Side-chain preferences of a minibinder against a LuxR-type domain protein

A cysteine, the only one in the chain, lies in the site examined here, amid helices, loops and a short strand. The target is an HTH luxR-type domain-containing protein from a Planctomycetota bacterium, possibly a single domain of it. Nothing is measured in the laboratory: every structure and outcome is a computational prediction.

Target sequence: MSQSPIDLTVSQNEIRLTPPRAVLLNKRQWSYLKKRYHMTPREIQIAQLVCQGLANEEIAKRLKIKNGTVKTHVRNLYRKLWVHNKISMLLRFVEDTNGLLDKSAV

Starting binder, 76 residues: GLPPYDELIIDKEKGRVVKVSSEDVDKEAIRLAKVLVKKGADLRQILQALKAFMPDYEFEVRQKGKYIIIRFRRLD

Co-folded model of the target and the binder:
């Protein structure tokens, strides 16, 4: 059949074996976002963990606070960012920091 | 049997989707994958992000030339 989809030498198996969490934003981007959205130090900690893909329960354990407290901070972040879920939060952060260097991204 | 895989193909150079296997493909997966490719994420970073944000799916990510090919299905 078709041979064109079989460029399998490009690390396919290695990728399936090692899923560490992605880190998408650097320190300069977080500093900009903190100022832009007036995020508190706690909100920054939570936003960074959200962007790493942690669920609220995992965030609560990591920061040694109650799950309800995490939910309150996430809700405040949603309001500040005009988003309704964690993927949209991440996408807003990526778009906003890309916009500093390339305003043609929409 | 196992459910069939959904497939998403992205042009790495343009950061644009060129194929989606069906209209039922998860739109959040498409949006996240497009952004990661546009940001220059490698295959490992794309896989890691997709698994972290969408833990109910399994993913395979590969590259063929300028195309990033993502196959995925729900774990049920």
């Amino acid at each position: 059949m078709s041979q064109s989809p079989i460029d399998l030498t490009v690390s396919q198996n290695e990728i399936r074996l090692t899923p560490p969490r992605a880190v998408l934003l650097n320190k300069r981007q977080w500093s900009y976002l903190k100022k832009r959205y007036h995020m508190t130090p706690r909100e920054i900690q939570i936003a960074q963990l959200v962007c790493q893909g942690l669920a609220n329960e995992e965030i609560a354990k990591r920061l040694k606070i109650k799950n309800g407290t995490v939910k309150t901070h996430v809700r405040n972040l949603y309001r500040k960012l005009w988003v309704h879920n964690k993927i949209s939060m991440l996408l807003r952060f990526v778009e906003d920091t890309n916009g500093l260097l390339d305003k043609s991204a929409v | 049997g196992l459910p069939p895989y959904d497939e998403l193909i992205i042009d790495k150079e343009k950061g644009r989707v060129v194929k989606v296997s069906s209209e039922d493909v998860d739109k959040e997966a498409i949006r996240l994958a497009k952004v990661l490719v546009k940001k220059g994420a490698d295959l490992r970073q794309i896989l890691q992000a997709l698994k972290a944000f969408m833990p109910d799916y399994e993913f395979e990510v590969r590259q063929k030339g300028k195309y990033i090919i993502i196959r995925f299905r729900r774990l049920d």

Each mutant is made from, and compared with, the best design so far, called the incumbent. The starting binder is the first incumbent, and it cannot be placed on the target with confidence. Mutated residues always belong to the binder.

The first mutant is Gln48→Glu, in helix 2, where the glutamine has no assignable contacts. The predicted verdict is an equivalent binder. Its placement remains uncertain, so the added charge cannot be interpreted, and the incumbent stays.

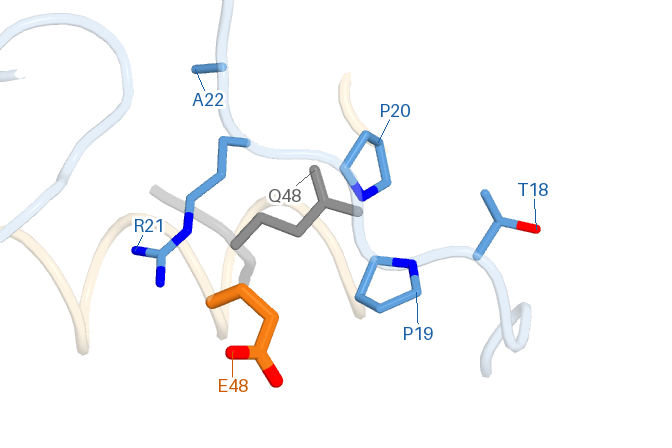
Gln48→Glu near target Thr18 to Ala22, with the old side chain gray, the new one orange and target residues blue. Throughout, dashed lines are the polar contacts of just the one model drawn; the text goes by what most predictions agree on, which may be fewer bonds.

Glu28→Asp shortens an acidic side chain in helix 1, likewise without known partners. With this mutation, predicted affinity rises. Asp28 rests against target Ile87 and hydrogen-bonds to target Ser88, suggesting that the shorter side chain fits the start of that helix better. This mutant becomes the incumbent.

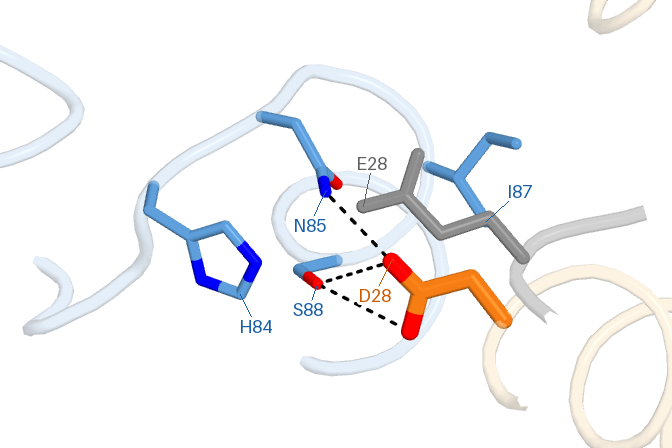
Glu28→Asp with target His84, Asn85, Ile87 and Ser88.

Gln45→Ile alters a helix 2 residue that lies against target Pro20 and Ala22. Set against the incumbent, its modelled binding is far inferior. No reliable docking remains, perhaps because a rigid, branched side chain cannot follow this loop as flexible, polar glutamine does.

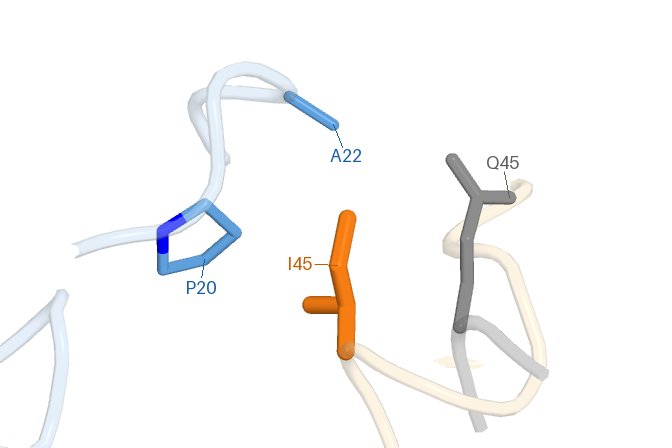
Gln45→Ile with target Pro20 and Ala22.

Ala52→Met enlarges a helix 2 residue that only grazes target Gly53. It amounts to a large downgrade in predicted binding. The binder again loses its defined position, plausibly because there is little room between the helix and the target backbone here.

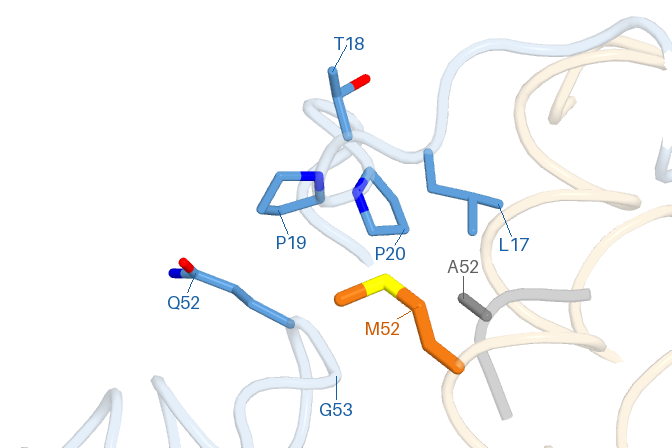
Ala52→Met with target Leu17 to Pro20, Gln52 and Gly53.

Ala49→Met makes the same substitution one turn earlier, where alanine has no persistent partner. Computed binding comes out far stronger than the incumbent's. Met49 reaches target Arg21 and Gln52, probably filling space that alanine leaves empty. The gain comes despite the loss of the Asp28 hydrogen bond and of a salt bridge from binder Arg31 to target Glu95. Met49 is carried forward.

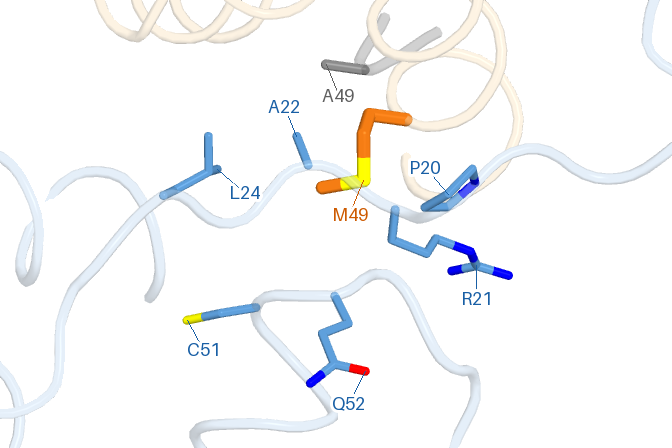
Ala49→Met with target Pro20 to Ala22, Leu24, Cys51 and Gln52.

In Val35→Tyr/Leu47→Asn/Phe53→Gln/Glu58→Ser, the original Val35 of helix 1 touches target Val94, and Phe53 of helix 2 sits among target Cys51, Gly53, Lys86, Ile87 and Leu90. Leu47 (helix 2) and Glu58 (strand 3) make no lasting contact. The predicted verdict is a severely impaired binder. No dependable complex is obtained. Putting a polar amide in the phenylalanine's largely nonpolar pocket is a plausible cause, but the mutations cannot be separated.

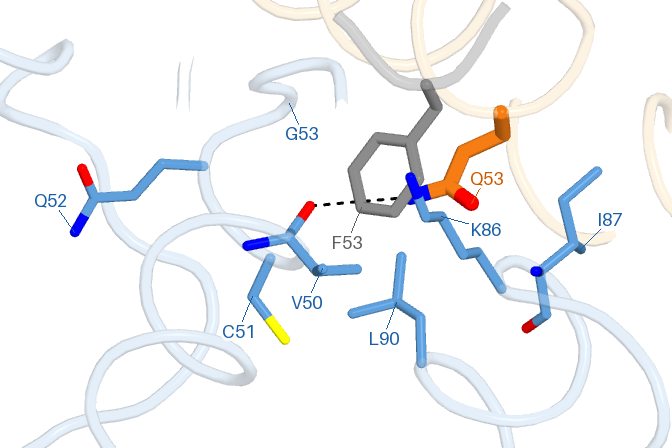
Phe53→Gln with target Val50 to Gly53, Lys86, Ile87 and Leu90.

Leu47→Asp/Gln48→Glu/Ala52→Leu/Glu60→Asp changes Gln48, now against target Arg21, and Ala52, now against target Gly53, along with the unengaged Leu47 and Glu60 (strand 3). With these mutations, predicted affinity falls steeply. The binder shifts, Glu48 forms a salt bridge with target Arg21, Leu52 meets target Arg21 and Gly53, and the Arg31 salt bridge returns. Neither aspartate engages the target. Crowding at position 52 would agree with the methionine result there, although the other mutations may contribute.

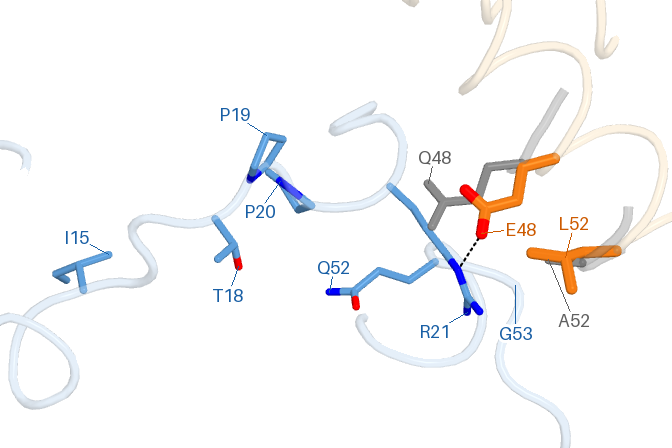
Gln48→Glu/Ala52→Leu with target Ile15, Thr18 to Arg21, Gln52 and Gly53.

Val35→Phe puts a ring in place of the valine that touches target Val94. Compared with the incumbent, its modelled binding is far inferior. Phe35 reaches target Val23, Leu90, Leu91 and Val94, but binder Leu36 and Lys39 leave target Leu24. The ring may wedge helix 1 out of its seat, which would also fit the earlier mutant containing Tyr35. A wider contact surface need not mean a better fit.

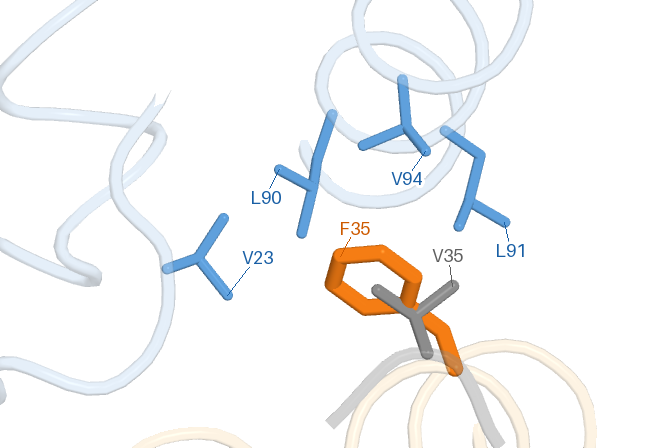
Val35→Phe with target Val23, Leu90, Leu91 and Val94.

Gln48→Glu returns alone, this time in a docked binder whose glutamine lies against target Arg21. It is neutral for predicted binding. Glu48 keeps that contact and adds a salt bridge, whose benefit may be cancelled by the cost of drawing charges out of water. The incumbent stays.

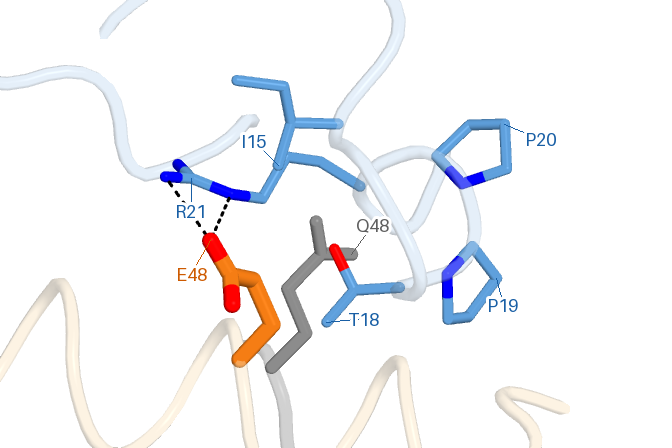
Gln48→Glu with target Ile15 and Thr18 to Arg21.

Arg62→Ser trims a strand 3 residue with no stable target contact. Computed binding comes out about equal to the incumbent's. Ser62 meets target Ile6 and Thr9, and the backbone at binder positions 63 and 65 hydrogen-bonds to target Asp7. The smaller residue seems to let the strands approach, without a net gain, and it is not adopted here.

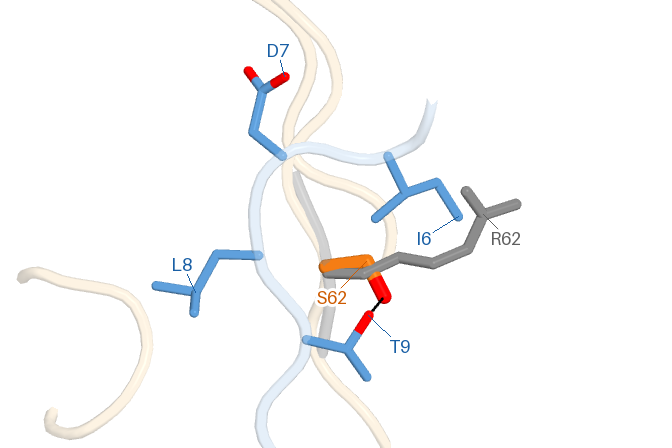
Arg62→Ser with target Ile6 to Thr9.

Leu43→Ile rearranges a helix 2 side chain that just brushes target Leu8. The predicted verdict is an equivalent binder. Ile43 contacts target Leu8, Thr9 and Val10, while binder Gln45 loses its hydrogen bond to the backbone of target Pro20. Either isomer apparently serves against this strand, and leucine is retained.

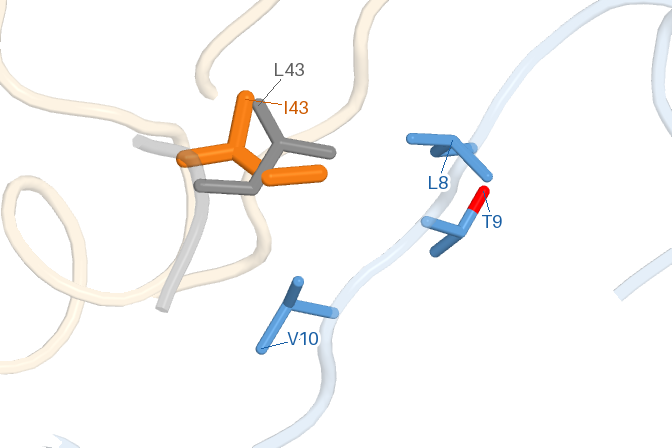
Leu43→Ile with target Leu8, Thr9 and Val10.

Leu43→Phe/Gln48→Met/Phe53→Leu/Glu58→Met replaces the residues beside target Leu8 and Arg21, the ring next to target Cys51, and an unengaged glutamate, respectively. With this set, predicted affinity drops sharply. Phe43 finds no partner, Met48 lies on target Leu17 and Pro20, and Met58 skims target Gln12. Leu53 keeps target Lys86 and Ile87 but loses Cys51, Gly53 and Leu90. An underfilled pocket is a reasonable explanation, though no mutant isolates it.

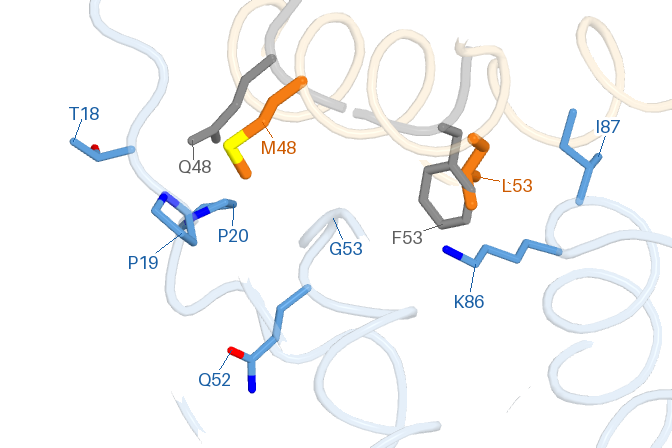
Phe53→Leu/Gln48→Met with target Thr18 to Pro20, Gln52, Gly53, Lys86 and Ile87.

Ala52→Val is a modest enlargement of the residue facing target Gly53. Against the incumbent, its modelled binding is inferior. Val52 keeps the glycine contact, while binder Met49 parts from target Arg21. Taken with the methionine and leucine mutants, this suggests that the helix needs a small residue here to sit close.

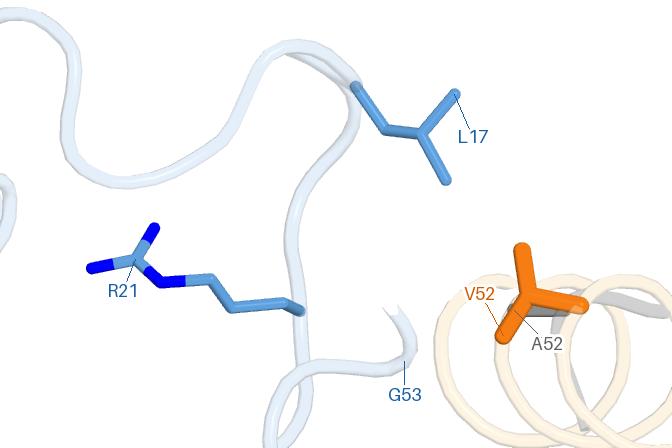
Ala52→Val with target Leu17, Arg21 and Gly53.

Ala41→Gly removes a methyl group from the loop between the helices, where it lightly touches target Ala22. The mutation counts as neutral for predicted binding. Gly41 makes no contact, binder Lys39 leaves target Leu24, and Met49 trades target Arg21 for Ala22. The methyl group seems to contribute little, and these neighboring contacts appear individually dispensable. The incumbent stays.

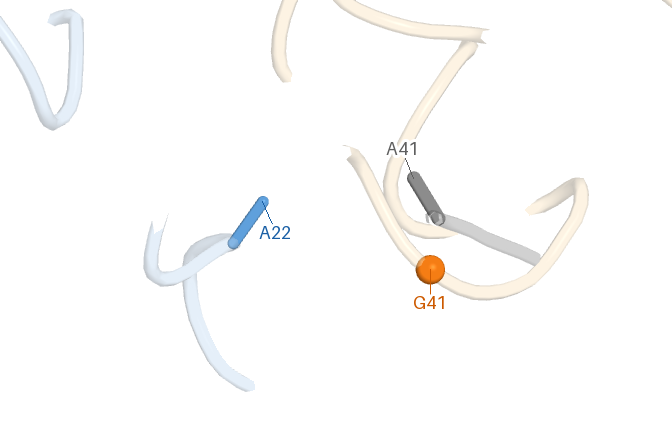
Ala41→Gly with target Ala22.

Met49→Tyr exchanges the side chain lying on target Arg21 and Gln52 for an aromatic one. Computed binding comes out weaker than the incumbent's. Tyr49 touches target Pro20, Val23 and Leu24 and hydrogen-bonds to the backbone of Arg21, but no longer reaches Gln52. Binder Arg44 and Gln45 also lose contacts with target Pro19 and Pro20. The space appears to suit a side chain longer than alanine yet slimmer and more pliable than tyrosine.

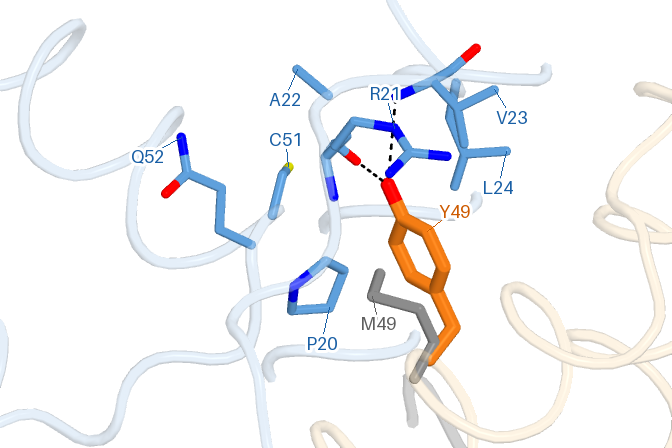
Met49→Tyr with target Pro20 to Leu24, Cys51 and Gln52.

In Leu32→Tyr/Lys51→Phe/Glu58→Arg/Arg62→Met, the original Leu32 of helix 1 grazes target Leu90, while Lys51 of helix 2 and the two strand residues have no regular partners. The predicted verdict is a greatly impaired binder. Its position on the target becomes uncertain. Tyr32 could crowd helix 1, but the contacts do not identify a cause.

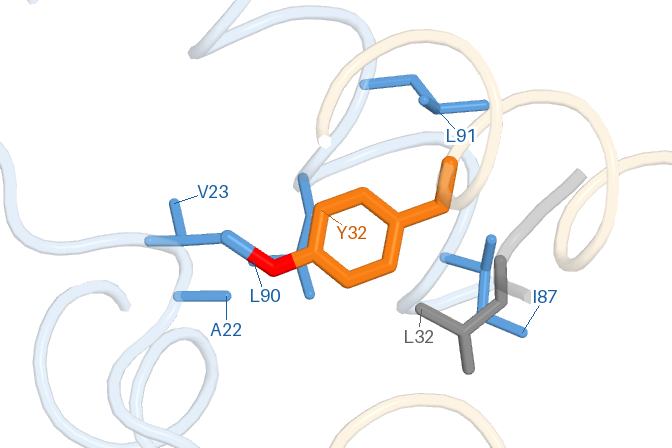
Leu32→Tyr with target Ala22, Val23, Ile87, Leu90 and Leu91.

Asp28→Leu/Ala41→Leu/Arg62→Ser/Gln63→Arg starts from Asp28 against target Ile87, Ala41 at the edge of target Ala22, an unengaged Arg62, and Gln63 of strand 3 just reaching target Ile6. With these mutations, predicted affinity rises. Leu28 gives target Ile87 a nonpolar partner, and Leu41 covers target Ala22 and Leu24. Ser62 hydrogen-bonds to target Thr9, while Arg63 pairs its backbone with target Asp7 and Leu8 and forms a salt bridge with Asp7. Added nonpolar burial and firmer strand pairing may both help. No single mutation can be credited, and Ser62 alone is neutral. The whole set is kept.

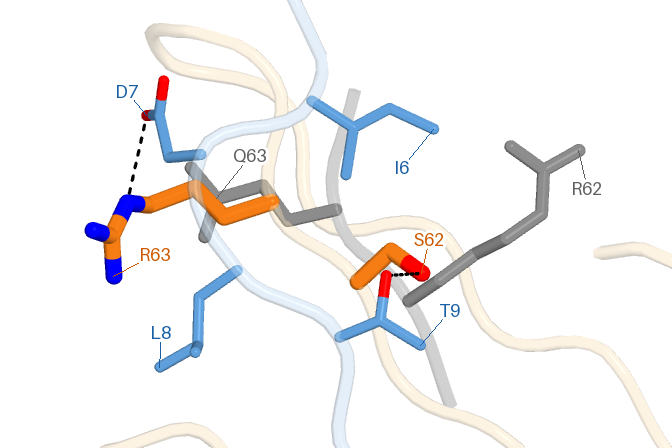
Gln63→Arg/Arg62→Ser with target Ile6 to Thr9.

This last mutant is the best design overall. It differs from the start by Glu28→Leu/Ala41→Leu/Ala49→Met/Arg62→Ser/Gln63→Arg, has a confidently modelled interface, and is predicted to bind far better.

Final binder: GLPPYDELIIDKEKGRVVKVSSEDVDKLAIRLAKVLVKKGLDLRQILQMLKAFMPDYEFEVSRKGKYIIIRFRRLD

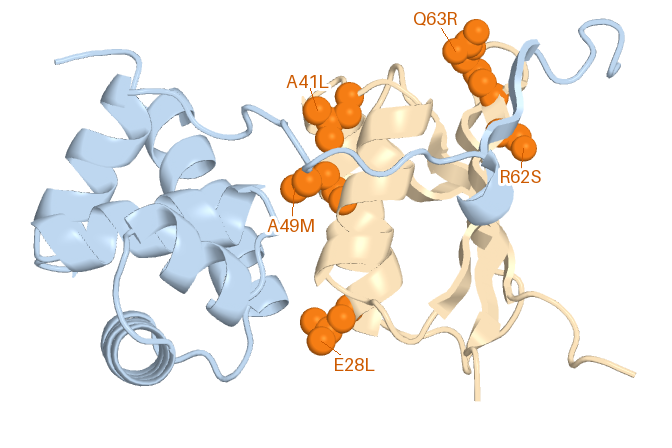
The whole final complex, with the target pale blue, the binder pale orange and side chains that differ from the start as orange spheres.

For this target, the predictions favor a closely fitted nonpolar face beside a paired strand. In helix 2, the binder's position 49 prefers a long, flexible methionine against target Ala22 and Gln52, and position 52 a small alanine opposite target Gly53. Phe53 fills the pocket by target Cys51, Ile87 and Leu90 and is best retained, although it is replaced only in combinations. Position 45 favors glutamine over isoleucine, whereas position 43 accepts leucine or isoleucine and position 48 glutamine or glutamate.

In helix 1 and the following loop, the favored design uses aliphatic residues: Leu28 and Leu32 on target Ile87, Val35 on target Leu91 and Val94, and Leu36 and Leu41 on target Leu24. Binder Arg31 pairs with target Glu95. Strand 3 hydrogen-bonds along target Asp7 to Gln12, with Ser62 facing Thr9 and Arg63 complementing Asp7. The predictions disfavor rings at positions 35 and 49 and added bulk at 52, and they give no reason to accept a mutation merely because it adds contacts or a salt bridge.